Designing a minibinder against a bacterial FMN reductase-like protein

A tryptophan on one of the target's helices offers a broad aromatic face at the center of this binding site. The target is a bacterial NADPH-dependent FMN reductase-like domain-containing protein, and the binder has 65 residues. All structures and outcomes here are computed predictions, untested by experiment.

Target sequence: MPAPLHLALLYGSTREGRFCDTVADWLRTQLELRRDFVVDAVDPALLDLPSRHGGAPSADLVNLQQRVWRADAFVVVVPEYNHGYPAALKFVIDSVQAHWQAKPVAFVAYGGHSGGVRAAEQLRQVFSGLHAVPVRDGVYFTQAWDRFDVAGRPREGDASARAAHRMLDQLAWYGHALRQARAAWPYPAG

Starting binder: MTKEERKAKYREEIKAFFKSELEQLLDEYGDEYSPEDLEKLEKGLDELIDFIENNEDVYPLYLNR

Modelled complex:
């Protein structure tokens, strides 16, 4: 059996009292049912981030480069804010250089009526521009704040779990294929 | 070169790359870091080196920046 994939689980919100924690905690319970991933939780709310780019990067941003480099795959847990993704998430993505490239990314999005789909679609463009490979399936929680019980479990949890495991199966397939390719051949980034 | 010799070469190159990156950062911005920040940077690099030594699937760095 191949070695587990190193998965960076990126929290897409830094708001106080964020619902991102509920969604990410649930996703982690789904990941715990599997043996194919070792999870590194990358939470920008816990990082010492500057208010702007330029100058000396914080120690946490320097170390973030290394965390992204060692990841084989990414999952982004993201709310939809104002028809888009949160600005703090974009700041973190823009702080990392080439270490996204030739790696797959998946999205677990949440929101009101849209289920976060606009944010996820915009992020697919961002990651494609960084030479990452968005997988086809994702998880989308419509009306998210009314959908999870006090224990953090979503209503219709079996359907959500099936969607998560479809997404994670695709992520693992690409993760193994691309890790092998990167080890054998340089990625042609131009 | 055997597969294992190639992997060993990649490990040394990757370690050297990240060590050099930290050295350049400190040359340019070292005075802007507190002792606590410097310890965090050193610990982060140490953790990365441990990762490189303990993982079988490393890849060469082809950086054109």

The binder's two helices and C-terminal loop gather around that tryptophan, W69. The helices also reach along the target to the patch from G55 to V62. Each trial makes replacements in the template, the best design so far, and they carry forward only if the variant outperforms it.

Trial 1. I14A+L48I alters a first-helix isoleucine touching target W69 and a second-helix leucine touching target Q66 and W69. The variant outperforms the start in silico and becomes the template. Both positions keep their partners, and I48 adds target R70, while binder V58 now meets W69 and binder Y59 rests against target K103. Less bulk may let the loop settle closer, though neither replacement can be credited alone.

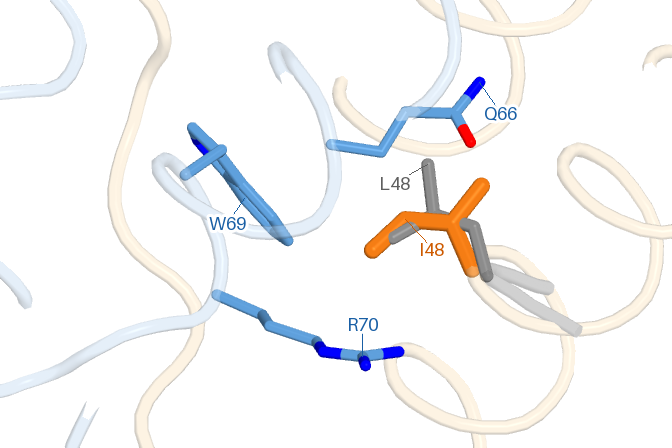
L48I beside target Q66, W69 and R70, with the old side chain gray, the new one orange and target residues blue. These views use one predicted model apiece and draw its polar contacts as dashes; the text counts only contacts that most of the models share.

Trial 2. Y59Q+P60K changes the binder's terminal loop, where Y59 hydrogen-bonds to target W69 and K103 and lies against R182, which binder P60 grazes. The variant is much less likely to bind, by the model, and has no reliable placement. Losing both an aromatic ring and proline's backbone restraint may leave the loop poorly anchored.

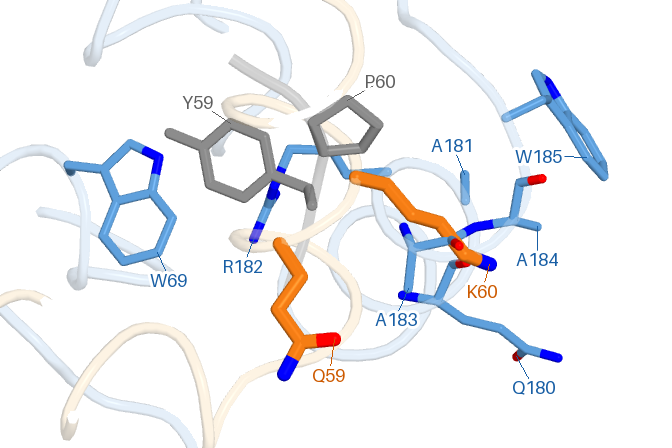
Y59Q+P60K, overlaid on the template's pose, near target W69 and R182.

Trial 3. L45A+Y59Q pairs the same tyrosine replacement with shortening a second-helix leucine that only brushes target Q66. Predicted affinity is lower. A45 still brushes Q66, and Q59 hydrogen-bonds to target R182 and the W69 backbone but no longer reaches K103. That loss may matter, although A45 could also weaken packing within the binder.

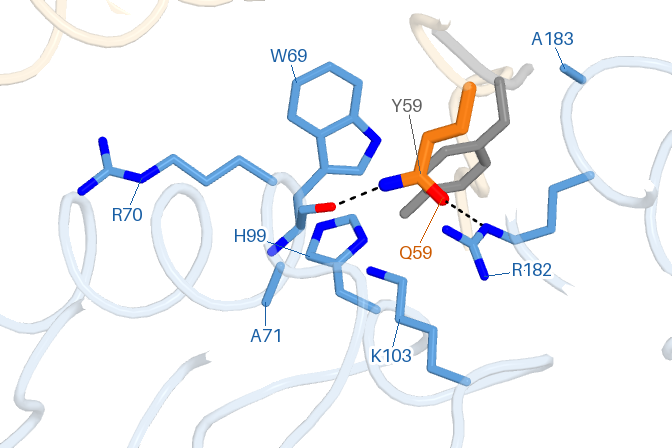
Y59Q among target W69, K103 and R182.

Trial 4. Y62T+N64Y replaces two loop residues, Y62 resting on target P186 and N64 hydrogen-bonding to target Q97. Predicted affinity is essentially unchanged, so the template stays. T62 has no lasting contact, while Y64 lies against target A98. The new contact may offset those lost, or these positions may contribute little.

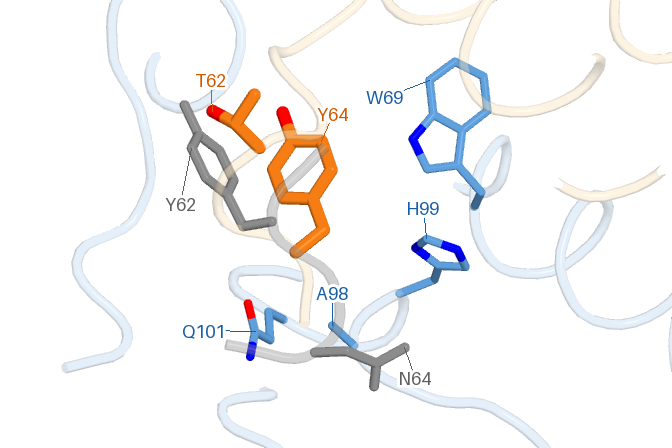
Y62T+N64Y near target A98, H99 and Q101, with the template overlaid on the variant's pose.

Trial 5. Y29I+L61S alters a first-helix tyrosine covering target G55, A56 and P57, and a loop leucine touching target W69. This design underperforms heavily in silico, and no dependable complex emerges. A flat ring suits a surface of glycine, alanine and proline, and leucine suits tryptophan, so the pair plausibly weakens two separate patches.

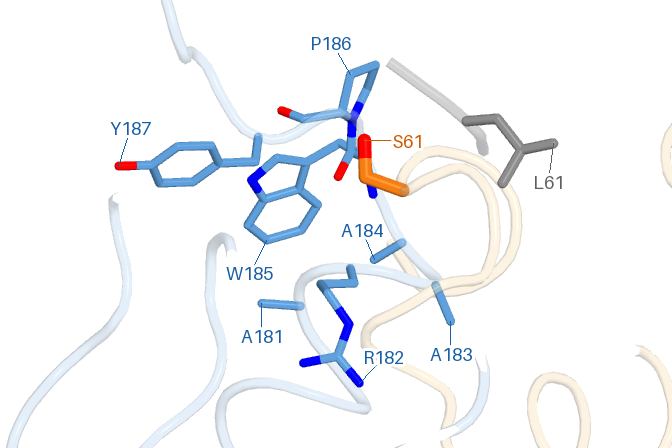
L61S, overlaid on the template's pose, near target R182, W185 and P186.

Trial 6. G44T+F51L changes the second helix, where G44 skims target N63 and Q66, and F51 sits against target H6, W69 and R70. Predicted affinity is far lower, with the binder's position left uncertain. Threonine may crowd a close approach and favors helices only weakly, while leucine may underfill the space the ring occupies.

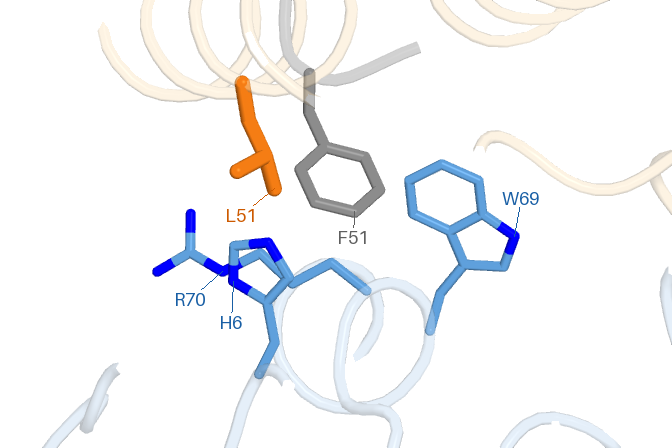
F51L beside target H6, W69 and R70.

Trial 7. Y29L+R65V replaces the tyrosine over target G55 to P57 and the binder's last residue, which hydrogen-bonds to the backbone of target G190. By the model, binding becomes much less likely, and no bound arrangement is trustworthy. Leucine may be a poor substitute for the broad ring, but valine also lacks arginine's hydrogen-bonding side chain.

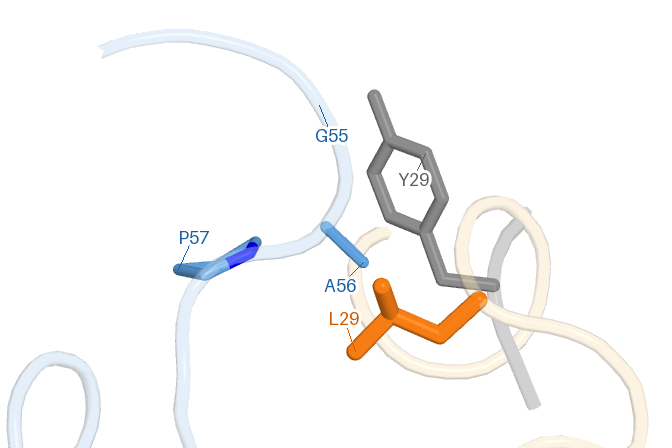
Y29L, overlaid on the template's pose, beside target G55, A56 and P57.

Trial 8. K19R+I48L changes a first-helix lysine with no regular target partner and reverts the isoleucine touching target Q66, W69 and R70. The variant roughly matches the template in silico and is not kept. R19 remains unengaged and L48 keeps the same partners, though binder L25 loses target V62. Position 48 seems to accept either isomer, which suggests, without isolating it, that I14A matters more in trial 1.

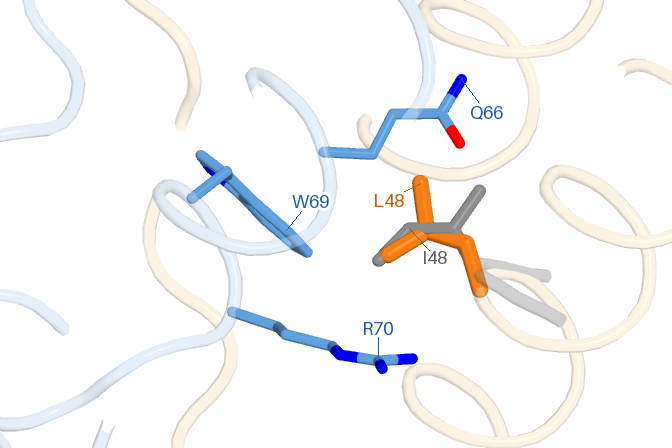
I48L beside target Q66, W69 and R70.

Trial 9. L41R+F51E puts charges on the second helix, where L41 touches target A59 and V62, and F51 touches target H6, W69 and R70. Predicted affinity is sharply lower, and the model cannot place the binder with confidence. Burying charges against largely nonpolar surfaces probably costs more than any attraction between binder E51 and target R70 repays.

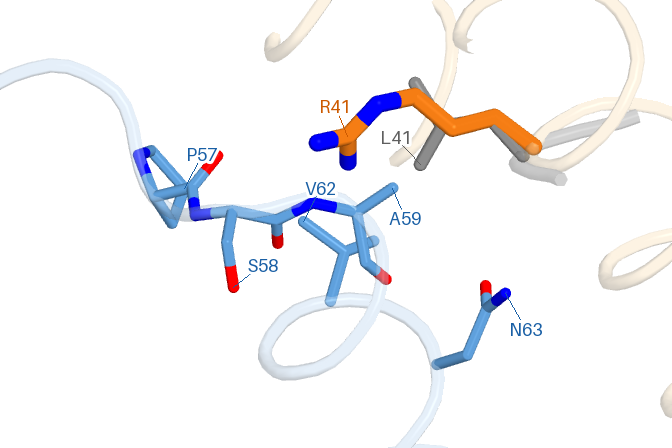
L41R, overlaid on the template's pose, near target A59, V62 and N63.

Trial 10. D37L+Y62F replaces a second-helix aspartate at the edge of target A59 and the loop tyrosine on target P186. The variant underperforms by a wide margin in silico. Without a credible complex, contacts cannot explain why. Since position 62 tolerates threonine in trial 4, suspicion leans toward D37L, which may expose a greasy side chain to water.

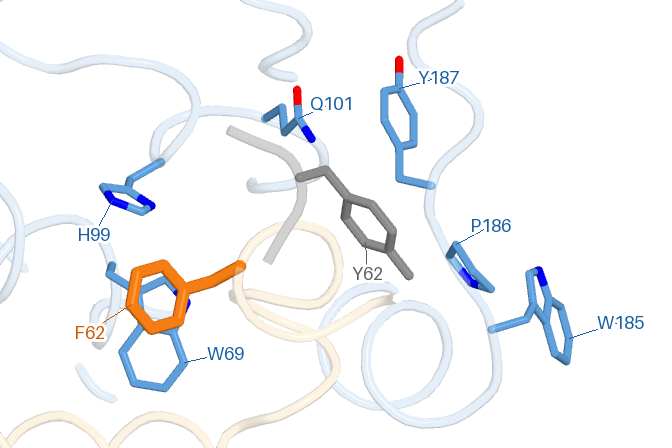
Y62F, overlaid on the template's pose, near target Q101, P186 and Y187.

Trial 11. F18S+L61S substitutes serines for first-helix F18, which touches target Q66 and W69, and loop L61, another neighbor of W69. The result is less likely to bind, by the model. S18 makes no sustained contact and S61 only grazes target W69 and H99. Hydrogen bonds from binder R6 to target A183 and from binder Y59 to W69 are also lost. Small polar side chains probably leave the tryptophan poorly covered.

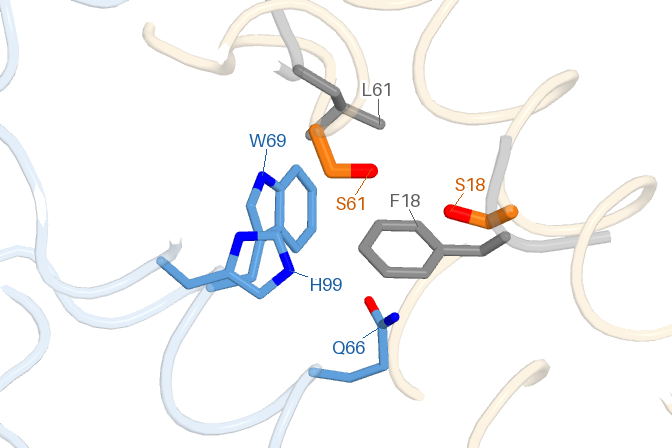
F18S+L61S around target Q66, W69 and H99.

Trial 12. Y59P+N64D replaces the loop tyrosine contacting target W69, K103 and R182, and the asparagine bonded to target Q97. Predicted affinity is much higher, and this variant becomes the template. P59 hydrogen-bonds through its backbone to target W69 and nestles against W69, R70 and K103, while D64 has no stable partner. In the first helix, binder K3 and R6 gain packing against target A183, and R6 against P186 too. Proline may stiffen the loop in a shape that seats the whole binder better, though a contribution from D64 cannot be excluded.

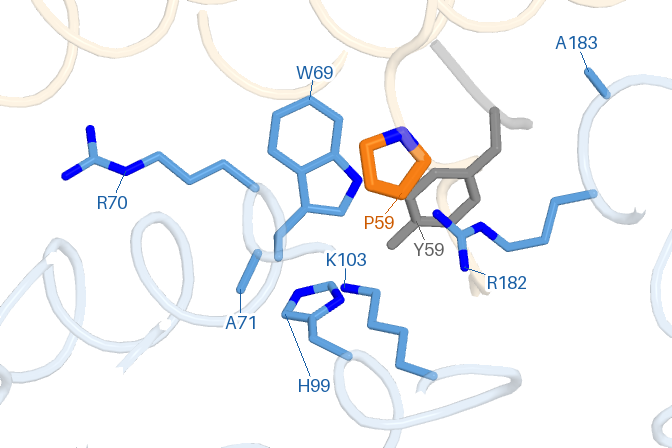
Y59P among target W69, R70, K103 and R182.

Trial 13. Y29N+N55Y changes the tyrosine covering target G55 to P57 and a loop asparagine hydrogen-bonded to target H6. The pair underperforms the new template in silico. N29 touches only target A56, while Y55 trades H6 for hydrogen bonds and packing with target D72 and R179. Binder P59 loses its bond to W69 and its contact with K103. The new interactions apparently fail to repay these losses.

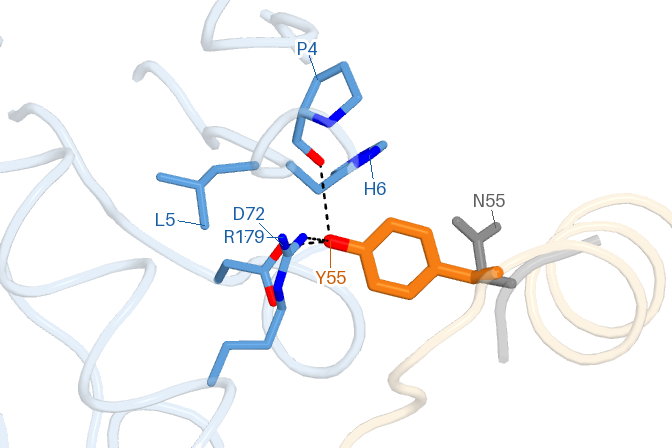
N55Y near target H6, D72 and R179.

Trial 14. I48F+P59Y enlarges the isoleucine on target Q66, W69 and R70, and reverts the proline on target W69, R70 and K103. The model finds this variant far less likely to bind. F48 loses R70, and although Y59 recovers its earlier hydrogen bonds, binder K3 and R6 give up the packing gained in trial 12. This supports the idea that proline helps seat the first helix, though phenylalanine's bulk may share the blame.

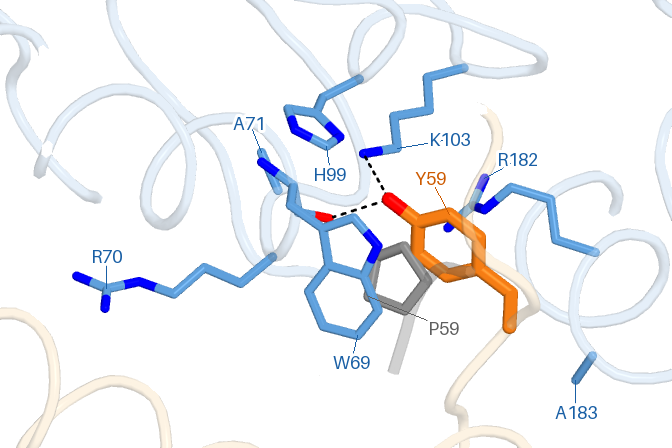
P59Y among target W69, R70, K103 and R182.

Trial 15. R6T+Y29V alters both ends of the first helix. R6 hydrogen-bonds to the backbone of target A183 and lies along A183, A184 and P186, while Y29 covers target G55 to P57. Predicted affinity is much lower. T6 scarcely reaches target R182 to A184, V29 retains only A56, and binder P59 loses target K103. Both new side chains seem too short to span their patches.

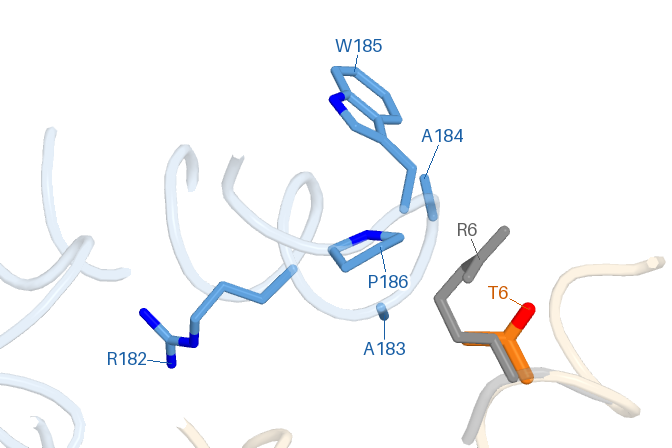
R6T beside target A183, A184 and P186.

Trial 16. F51Y+Y62S adds a hydroxyl to the ring on target H6, W69 and R70, and replaces the loop tyrosine that now touches target Q101 and Y187. In silico, the variant greatly underperforms. Y51 keeps the same partners, S62 meets target A98 instead, and binder K3 and R6 again lose packing around target A183 and P186. Either the added hydroxyl or the missing loop ring could shift how the binder sits.

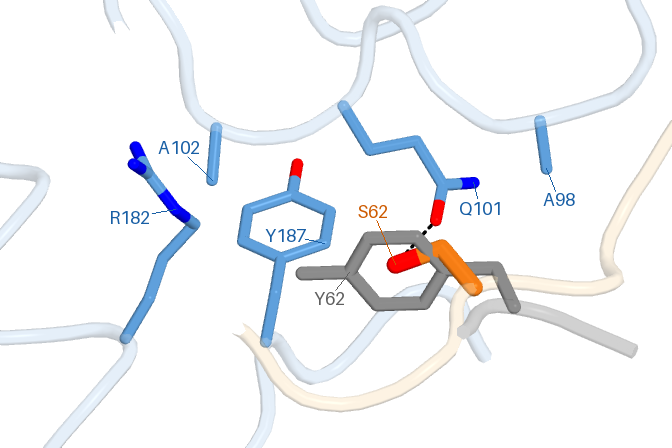
Y62S near target A98, Q101 and Y187.

The best design is the template from trial 12, carrying I14A+L48I+Y59P+N64D. Its predicted affinity is far higher than that of the start, and its interface is modelled with confidence.

Final binder: MTKEERKAKYREEAKAFFKSELEQLLDEYGDEYSPEDLEKLEKGLDEIIDFIENNEDVPPLYLDR

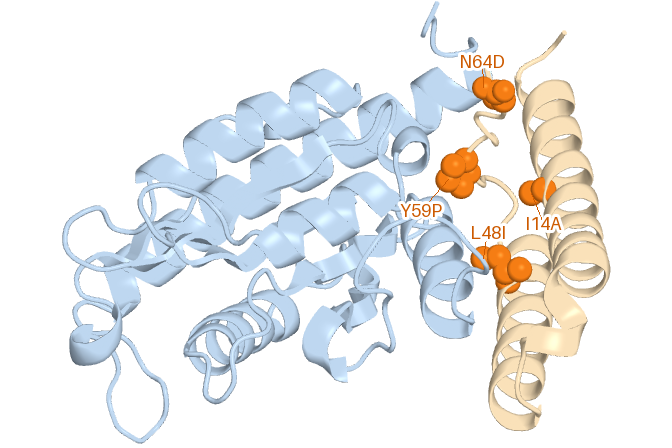
The final complex, with the target pale blue, the binder pale orange and side chains that differ from the start as orange spheres.

The predictions favor a close-fitting nonpolar collar around target W69, built from binder A14, F18, I48, F51, I52, V58, P59 and L61. Within it, they favor a small residue at 14, isoleucine or leucine at 48, phenylalanines at 18 and 51, and proline at 59, where the backbone bonds to W69 and the residue also reaches target K103. Because replacements come in pairs, these individual preferences remain inferences.

Flanking contacts appear to steady this center. On one side, binder Y29 spreads an aromatic ring over target G55 to P57, binder L41 covers target A59 and V62, and binder K40 forms a salt bridge with target D60. On the other, the long side chain of binder R6 reaches target A183 to P186. The predictions argue against charges at binder positions 41 and 51, serines at 18 and 61, glutamine at 59, and smaller side chains at 6 and 29. They favor keeping the center and both flanks seated together over adding hydrogen bonds at any one spot.